Engineer: The target is a 2Fe-2S ferredoxin from Reichenbachiellaceae: MPLVTVKNLHSKTIHCKSKTEKLLSILLEEVDWMHACGGKGRCTTCTAEIVSGEASLGEITEAEKRFINLGKLKSGARLACQAVVTGDVTVQVPESYKLPHQDYSK

The starting binder is a nanobody: QVQLVESGGGLVQPGGSLRLSCVASGFTFKEDDVSIAGWFRQAPGKEREGLSRIQISSSPYTSYSDSVKGRFTISRDNAKNTVYLQMNSLKPEDTAVYYCARLRIDLDTGTPLMYWGQGTQVTVSS

Computed backbone of the complex, before any changes:
Amino acid sequence: MPLVTVKNLHSKTIHCKSKTEKLLSILLEEVDWMHACGGKGRCTTCTAEIVSGEASLGEITEAEKRFINLGKLKSGARLACQAVVTGDVTVQVPESYKLPHQDYSK
Amino acid sequence: QVQLVESGGGLVQPGGSLRLSCVASGFTFKEDDVSIAGWFRQAPGKEREGLSRIQISSSPYTSYSDSVKGRFTISRDNAKNTVYLQMNSLKPEDTAVYYCARLRIDLDTGTPLMYWGQGTQVTVSS
């Protein structure tokens, strides 16, 4: 089963229960992750920067394409509510979307 | 124009309970609006600390800092544009000014806008 590692949350490793889960759902099992629109692809607050394993995240969705075209989702990042985790991946929380009640690492 | 007003603070004995309310005005709430509400506190001489958050515009998702998890509960009533913090098993260490905050995302620009209340004093003392 895939492993999701969050580098700047002390390299927290989360075990996926299947190969069909969204990255956001996996993250929320063990960590807090911003998702102001409720995971509906209507904002960028669930952005994950991809440290490694980008090929394991499935294809860019139409929602992500819209934000890429607006310049709001950069290369090397995915919306956690859109990306389907099919293999091992390491991500990190973008600085601008860190939550103030959660302790982050470098 | 946008205002957040806290209420429900006061003096309480250790082990007691308080319920804080935060009423927002000047917002037009819509089901599709993207916002998060949160509670923070600041004790004298300390940095402001985040306590809890709840999503306003979608299914409720809540999270808590370790310092209050299990004792405090955040909730909302969107019809009243109000967010609550139920504080149980209060300790002297909980003495602080409590602030509510709202983060709203402007979906046209992606810009987060943070709004703060003026705060309500909570004092836990015998």

Where do they meet?

Analyst: Mostly along target loops. CDR1 covers target Ala36 and Cys37, CDR2 meets target Asp32 through His35, and CDR3 reaches target Arg42 and Thr45. Numbering is sequential along each chain, with no antibody scheme, and swaps are always in the binder. All structures and outcomes here are computed, not measured.

Engineer: In the first trial, is Glu31→Arg + Arg53→Tyr + Tyr61→His likely to strengthen binding?

Analyst: No, it probably weakens it. In CDR2, Arg53 normally forms a salt bridge with target Asp32, and Tyr61 rests against target Leu28 and His35. Tyrosine cannot replace that charge, though the variant's pose is too uncertain to read.

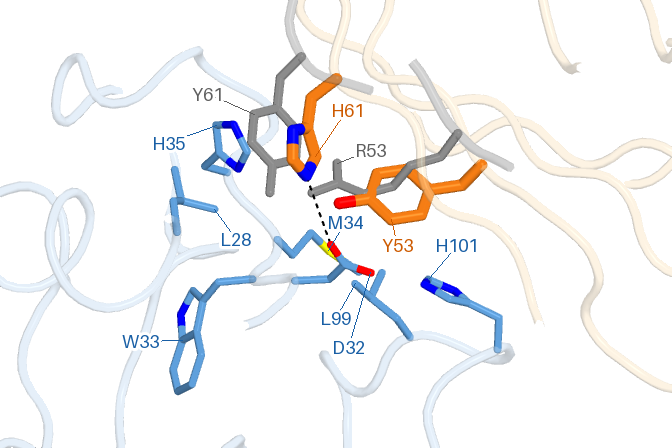
Arg53→Tyr + Tyr61→His near target Asp32 and His35, with old side chains gray, new ones orange and target residues blue. Dashes in these pictures mark polar contacts in a single prediction; the description keeps to bonds found in a majority of the models.

Engineer: How does Lys30→Ser + Gln55→Asn + Ser58→Gly compare with the running best?

Analyst: Predicted binding is about the same, so the starting design stays. Gln55 hydrogen-bonds to target His35, and the shorter asparagine still reaches that residue's backbone. The other two positions have little contact to lose.

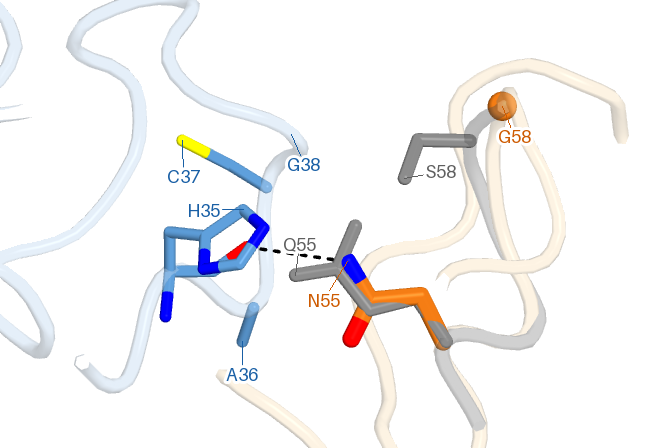
Gln55→Asn + Ser58→Gly near target His35 and Gly38.

Engineer: Is binding gained or reduced with Asp32→Glu + Gln55→Val + Tyr61→Leu?

Analyst: Reduced, in the prediction, and no reliable pose emerges. Glutamate keeps the charge that pairs with target Arg42, but valine cannot make Gln55's hydrogen bond, and leucine lacks Tyr61's ring.

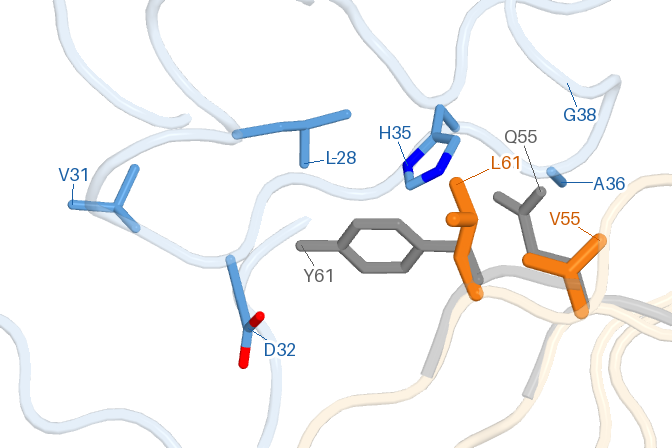
Gln55→Val + Tyr61→Leu near target Leu28 and His35.

Engineer: Is Ile36→Val + Tyr61→Ser worth it?

Analyst: Probably not; binding is predicted to fall. Ile36 touches target Ala36, and shrinking it along with Tyr61 plausibly costs packing, although the new contacts are unresolved.

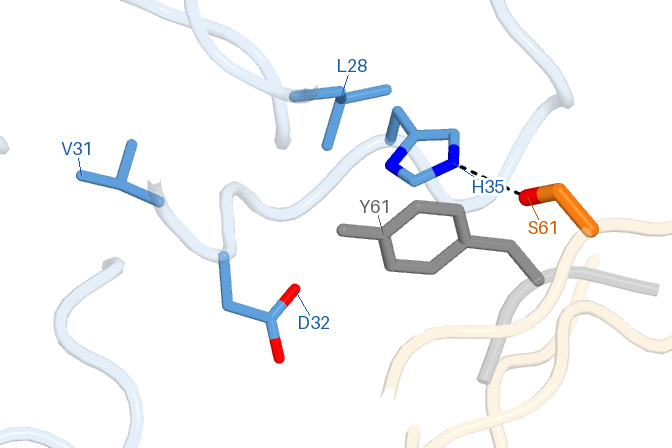
Tyr61→Ser near target Leu28 and His35.

Engineer: Does Leu103→Asp + Leu107→Asp weaken binding?

Analyst: Yes, it is expected to. These CDR3 leucines lie against target Met34 and Arg42, respectively. The variant cannot be placed reliably, but short, charged side chains may be poor substitutes for nonpolar packing, even beside arginine.

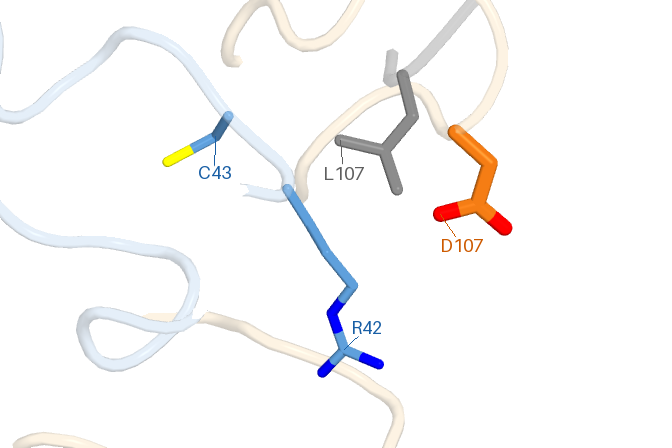
Leu107→Asp near target Arg42 and Cys43.

Engineer: Is Asp33→Tyr + Thr111→Asp a stronger binder than the running best?

Analyst: Yes, it is predicted to be stronger, and both swaps carry forward. Thr111 in CDR3 has no stable partner, whereas Asp111 forms a salt bridge with target Lys72. That may explain the gain, though Tyr33 could contribute without lasting contact.

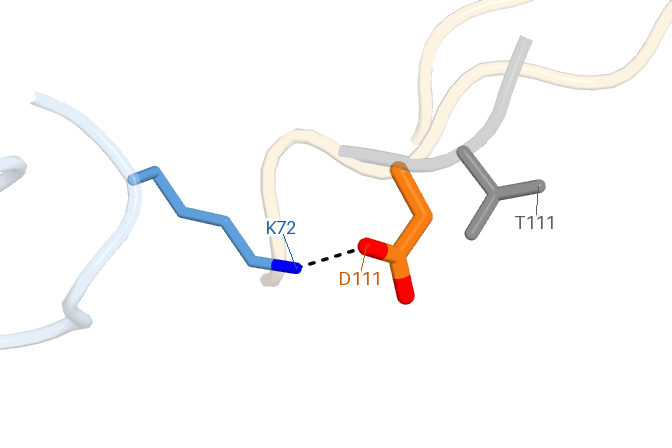
Thr111→Asp near target Lys72.

Engineer: Is Tyr61→Gln + Leu107→Tyr likely to strengthen binding?

Analyst: No, weaker binding is predicted. In the running best, Tyr61 also hydrogen-bonds to target Asp32. Losing its ring, or crowding target Arg42 with Tyr107, could hurt, but there is no dependable pose to check.

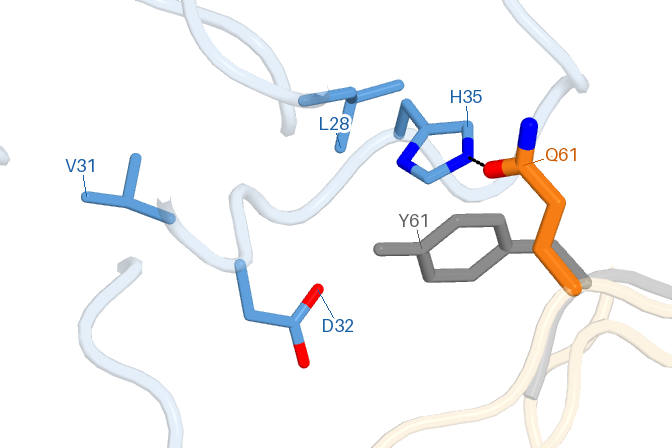
Tyr61→Gln near target Leu28, Asp32 and His35.

Engineer: How does Val34→Ser + Gln55→Asn + Ser58→Gly compare?

Analyst: It is modelled to bind more weakly. Val34 in CDR1 covers target Ala36 and Cys37, while serine keeps only the latter. The other two swaps appear in an earlier neutral trial, so suspicion falls on serine's small size.

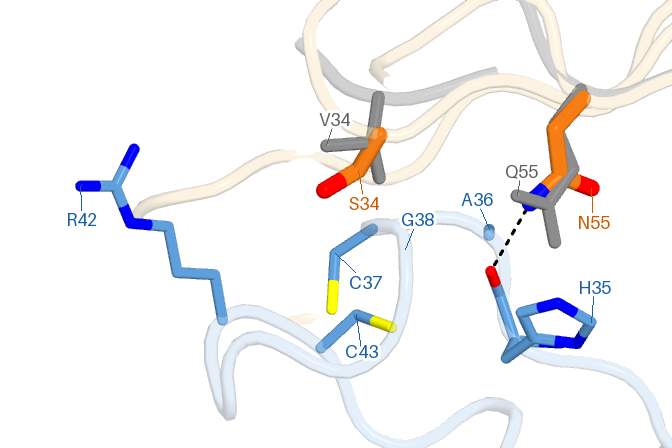
Val34→Ser + Gln55→Asn near target His35, Ala36 and Cys37.

Engineer: Is binding gained or reduced with Val34→Met + Ser58→Gly?

Analyst: Neither; predicted binding is about level, and the swaps are dropped. Methionine keeps target Cys37 and trades target Ala36 for Arg42. New hydrogen bonds to target His35 and Ala36 may offset contacts lost elsewhere.

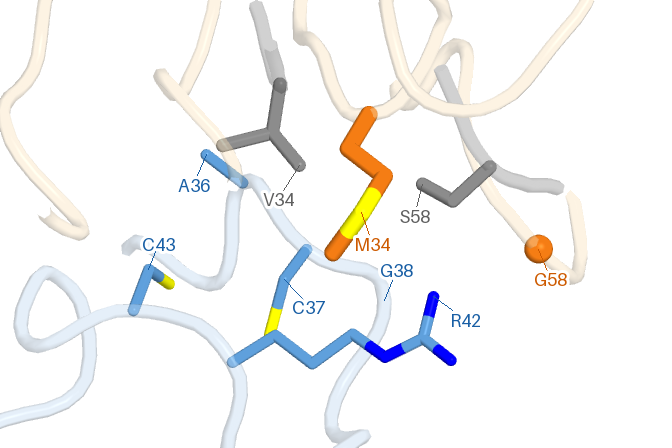
Val34→Met + Ser58→Gly near target Ala36, Cys37 and Arg42.

Engineer: Would Arg53→Thr + Tyr61→Arg be worthwhile?

Analyst: Probably not; a large fall in binding is predicted. Besides its salt bridge, Arg53 bonds to the backbone of target Trp33 and leans on target Leu99 and His101. The new pose is uncertain, but threonine seems too short for those jobs, and Tyr61's ring goes too.

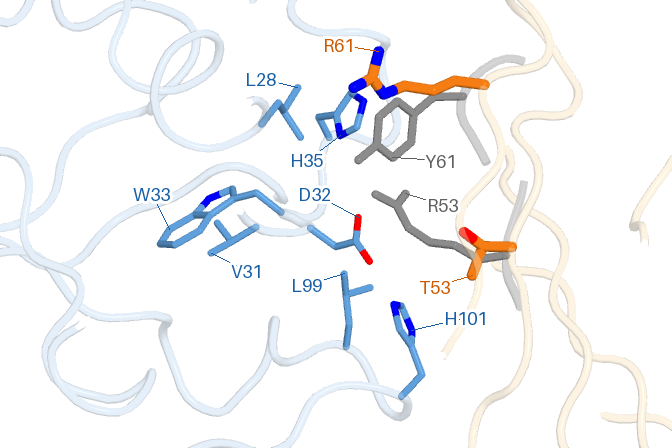
Arg53→Thr + Tyr61→Arg near target Asp32, Trp33 and His35.

Engineer: Does Lys30→Ser + Ser57→Asp + Gly110→Ser weaken binding?

Analyst: No, it strengthens predicted binding, and all three are kept. Gly110 only grazes the target, whereas serine nestles against target Cys43, Thr44 and Phe67, hydrogen-bonding to that threonine's side chain and backbone. Ser30 and Asp57 have no stable partners, so Ser110 is the likeliest contributor, though it is not isolated.

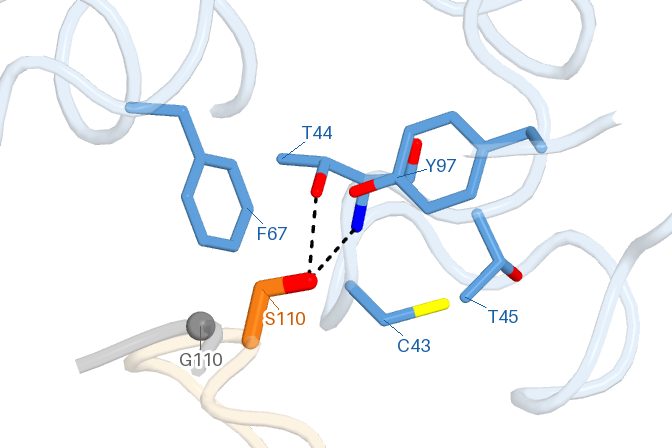
Gly110→Ser near target Cys43, Thr44 and Phe67.

Engineer: Is Tyr61→Asp + Leu103→Asn + Leu107→Ile stronger than the running best?

Analyst: No, it is predicted to be far weaker, with no trustworthy pose. Asp61 would replace a well-packed ring with negative charge near target Asp32, and Asn103 would offer target Met34 a polar neighbour. Either could be costly.

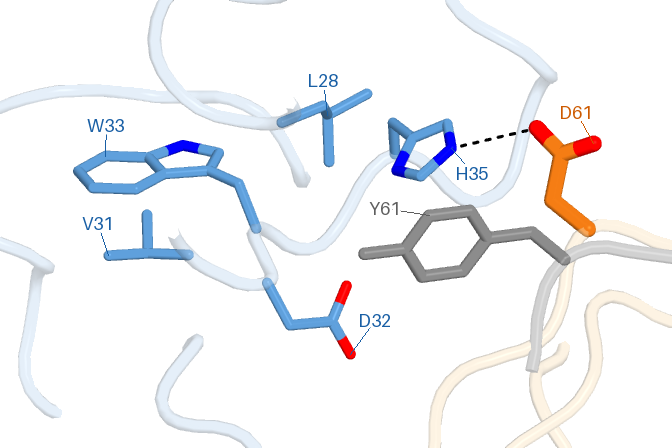
Tyr61→Asp near target Leu28, Asp32 and His35.

Engineer: Is Val34→Thr + Gln55→Asn + Asp106→Glu likely to strengthen binding?

Analyst: Yes, a gain is predicted, making this the running best. Threonine, branched like valine, preserves the packing against target Ala36 and Cys37 and adds a hydrogen bond to the alanine's backbone, which plausibly helps. Asn55 still bonds to target His35, and position 106 still only brushes target Arg42.

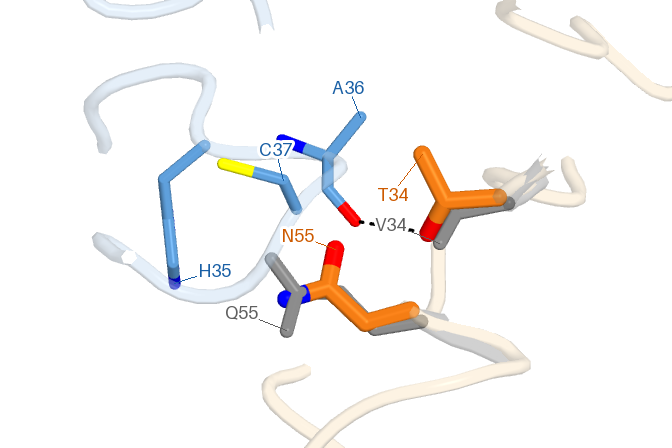
Val34→Thr + Gln55→Asn near target His35, Ala36 and Cys37.

Engineer: How does Asn55→Tyr + Thr109→Met + Ser110→Val compare?

Analyst: Its computed binding is far weaker. Val110 retains some packing but loses both hydrogen bonds to target Thr44, and position 109 loses its backbone bond to target Lys72. Tyr55 adds contacts with target His35 and Ala36, apparently without compensating.

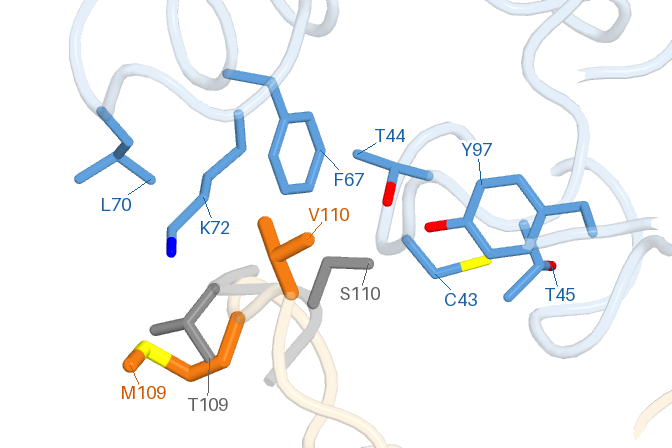
Thr109→Met + Ser110→Val near target Thr44, Phe67 and Lys72.

Engineer: Is binding gained or reduced with Ile56→Gly + Ser58→Gly?

Analyst: Greatly reduced, by prediction. Neither original residue grips the target, so their contacts don't explain it. The pose shifts, however: Thr34 loses its hydrogen bond, and Asp108 loses its salt bridge and backbone bond to target Arg42. Two glycines may loosen CDR2.

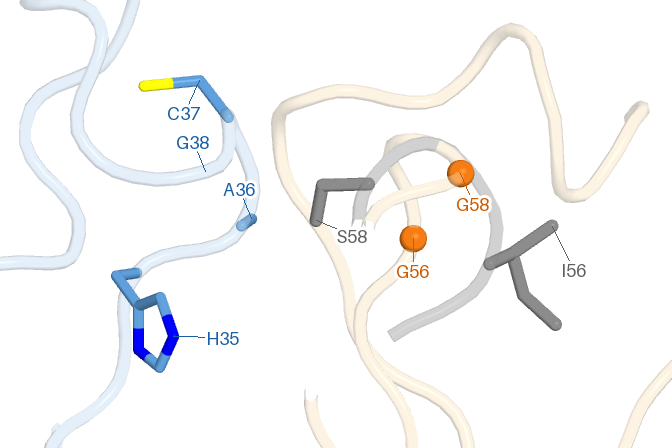
Ile56→Gly + Ser58→Gly near target His35 through Gly38.

Engineer: Is Leu107→Val + Ser110→Gly worth making?

Analyst: Probably not; binding is expected to drop. Val107 still meets target Arg42, but glycine gives up serine's bonds to target Thr44, and Thr109 lets go of target Lys72. This again suggests that Ser110 matters.

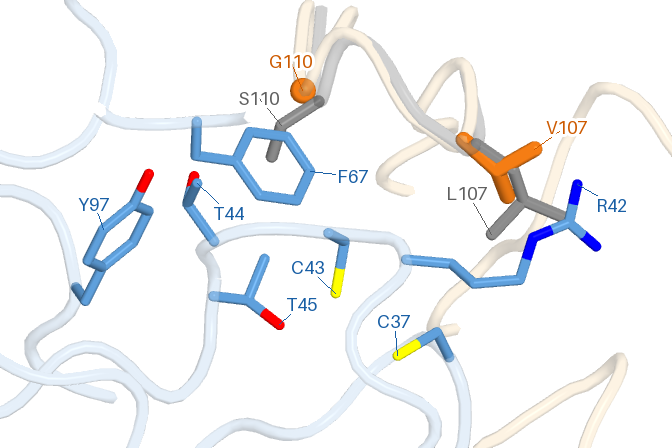
Leu107→Val + Ser110→Gly near target Arg42, Thr44 and Phe67.

Engineer: Does Thr34→Asp + Ser35→Thr + Ile105→Glu weaken binding?

Analyst: Yes, sharply, in the prediction. Ile105 simply rests on target Thr45, while glutamate adds hydrogen bonds and a salt bridge to target Lys72. Position 35 changes little, but Asp34 loses the bond to target Ala36, and Asn55 the bond to target His35. Stripping water from two carboxylates may cost more than the new contacts repay.

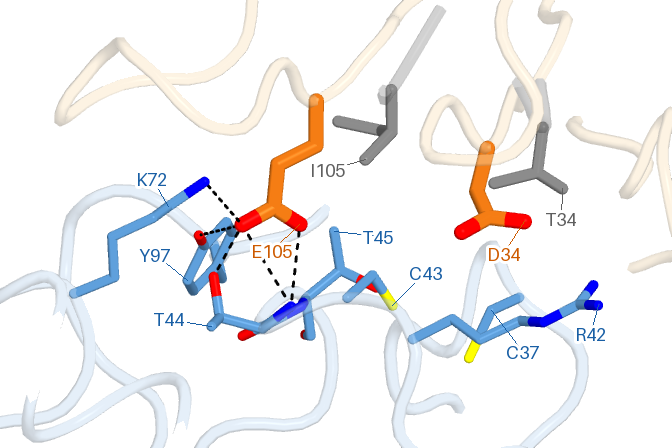
Thr34→Asp + Ile105→Glu near target Cys37, Thr45 and Lys72.

Engineer: Is Asp32→Tyr + Asn55→His + Pro112→Glu stronger than the running best?

Analyst: Yes, it is modelled as stronger, and all three carry forward. Glu112 hydrogen-bonds to target Tyr97, where proline has no lasting contact. His55 packs against target His35 in place of a hydrogen bond, and binder position 32 has no stable partner before or after. The credit cannot be divided.

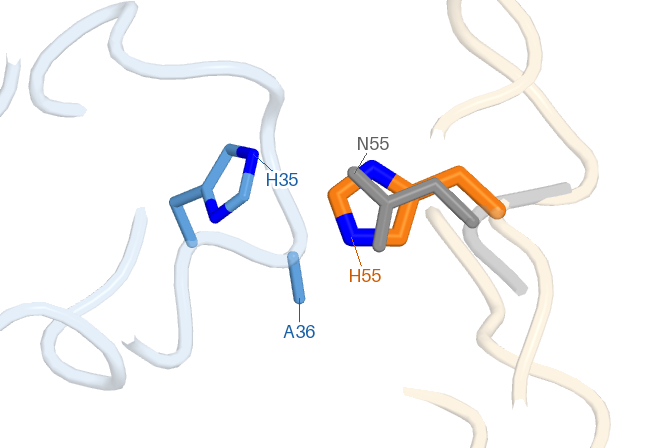
Asn55→His near target His35 and Ala36.

Engineer: Is Thr34→Ile + Arg53→Tyr + Tyr61→Asn likely to strengthen binding?

Analyst: No, a loss is predicted. Ile34 and Tyr53 keep their packing but shed the polar links to target Ala36, Asp32 and Trp33. Asn61 bonds to target His35 but lacks the ring's broad contact.

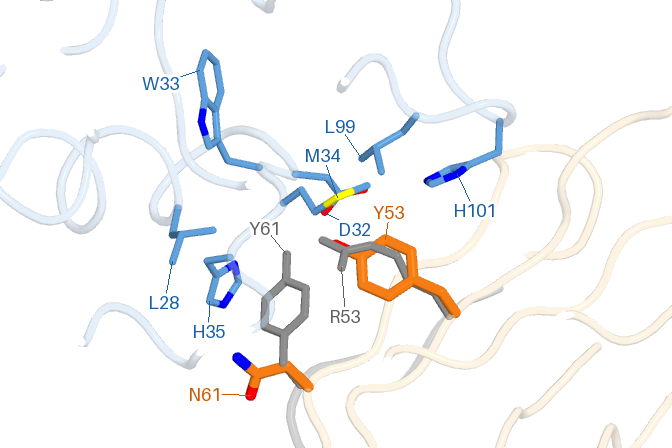
Arg53→Tyr + Tyr61→Asn near target Asp32, Trp33 and His35.

Engineer: Which design is best overall?

Analyst: The one that adds Asp32→Tyr + Asn55→His + Pro112→Glu to the earlier retained swaps. Its interface is confidently modelled, and its predicted binding is far better than the start's: QVQLVESGGGLVQPGGSLRLSCVASGFTFSEYYTSIAGWFRQAPGKEREGLSRIHIDSSPYTSYSDSVKGRFTISRDNAKNTVYLQMNSLKPEDTAVYYCARLRIELDTSDELMYWGQGTQVTVSS

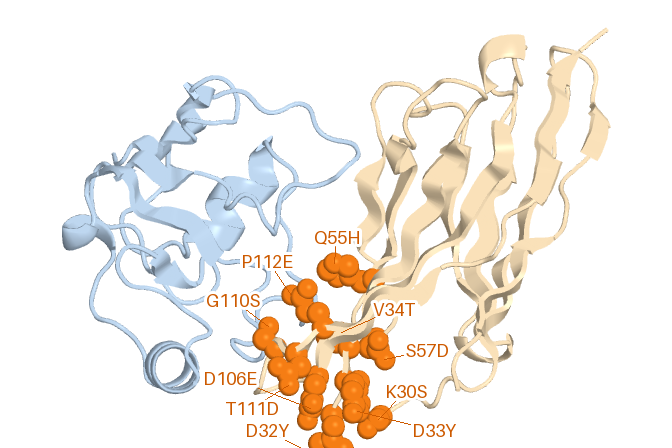
The final complex, with the target pale blue, the binder pale orange and side chains that differ from the start as orange spheres.

Engineer: What does this target want from a binder?

Analyst: The predictions favor a long, positive Arg53 beside target Asp32, an aromatic Tyr61 over target Leu28 and His35, and a Thr34 that both packs and hydrogen-bonds at target Ala36. Position 55 accepts glutamine, asparagine or histidine. In CDR3, they favor Ser110's small hydroxyl at target Thr44, with acidic Asp108, Asp111 and Glu112 facing target Arg42, Lys72 and Tyr97, respectively.

Because the swaps come in groups, these preferences are inferences. The predictions argue against replacing Arg53, Tyr61 or Ser110, putting glycine at both 56 and 58, or placing acids at the binder's packing positions 34, 103, 105 and 107.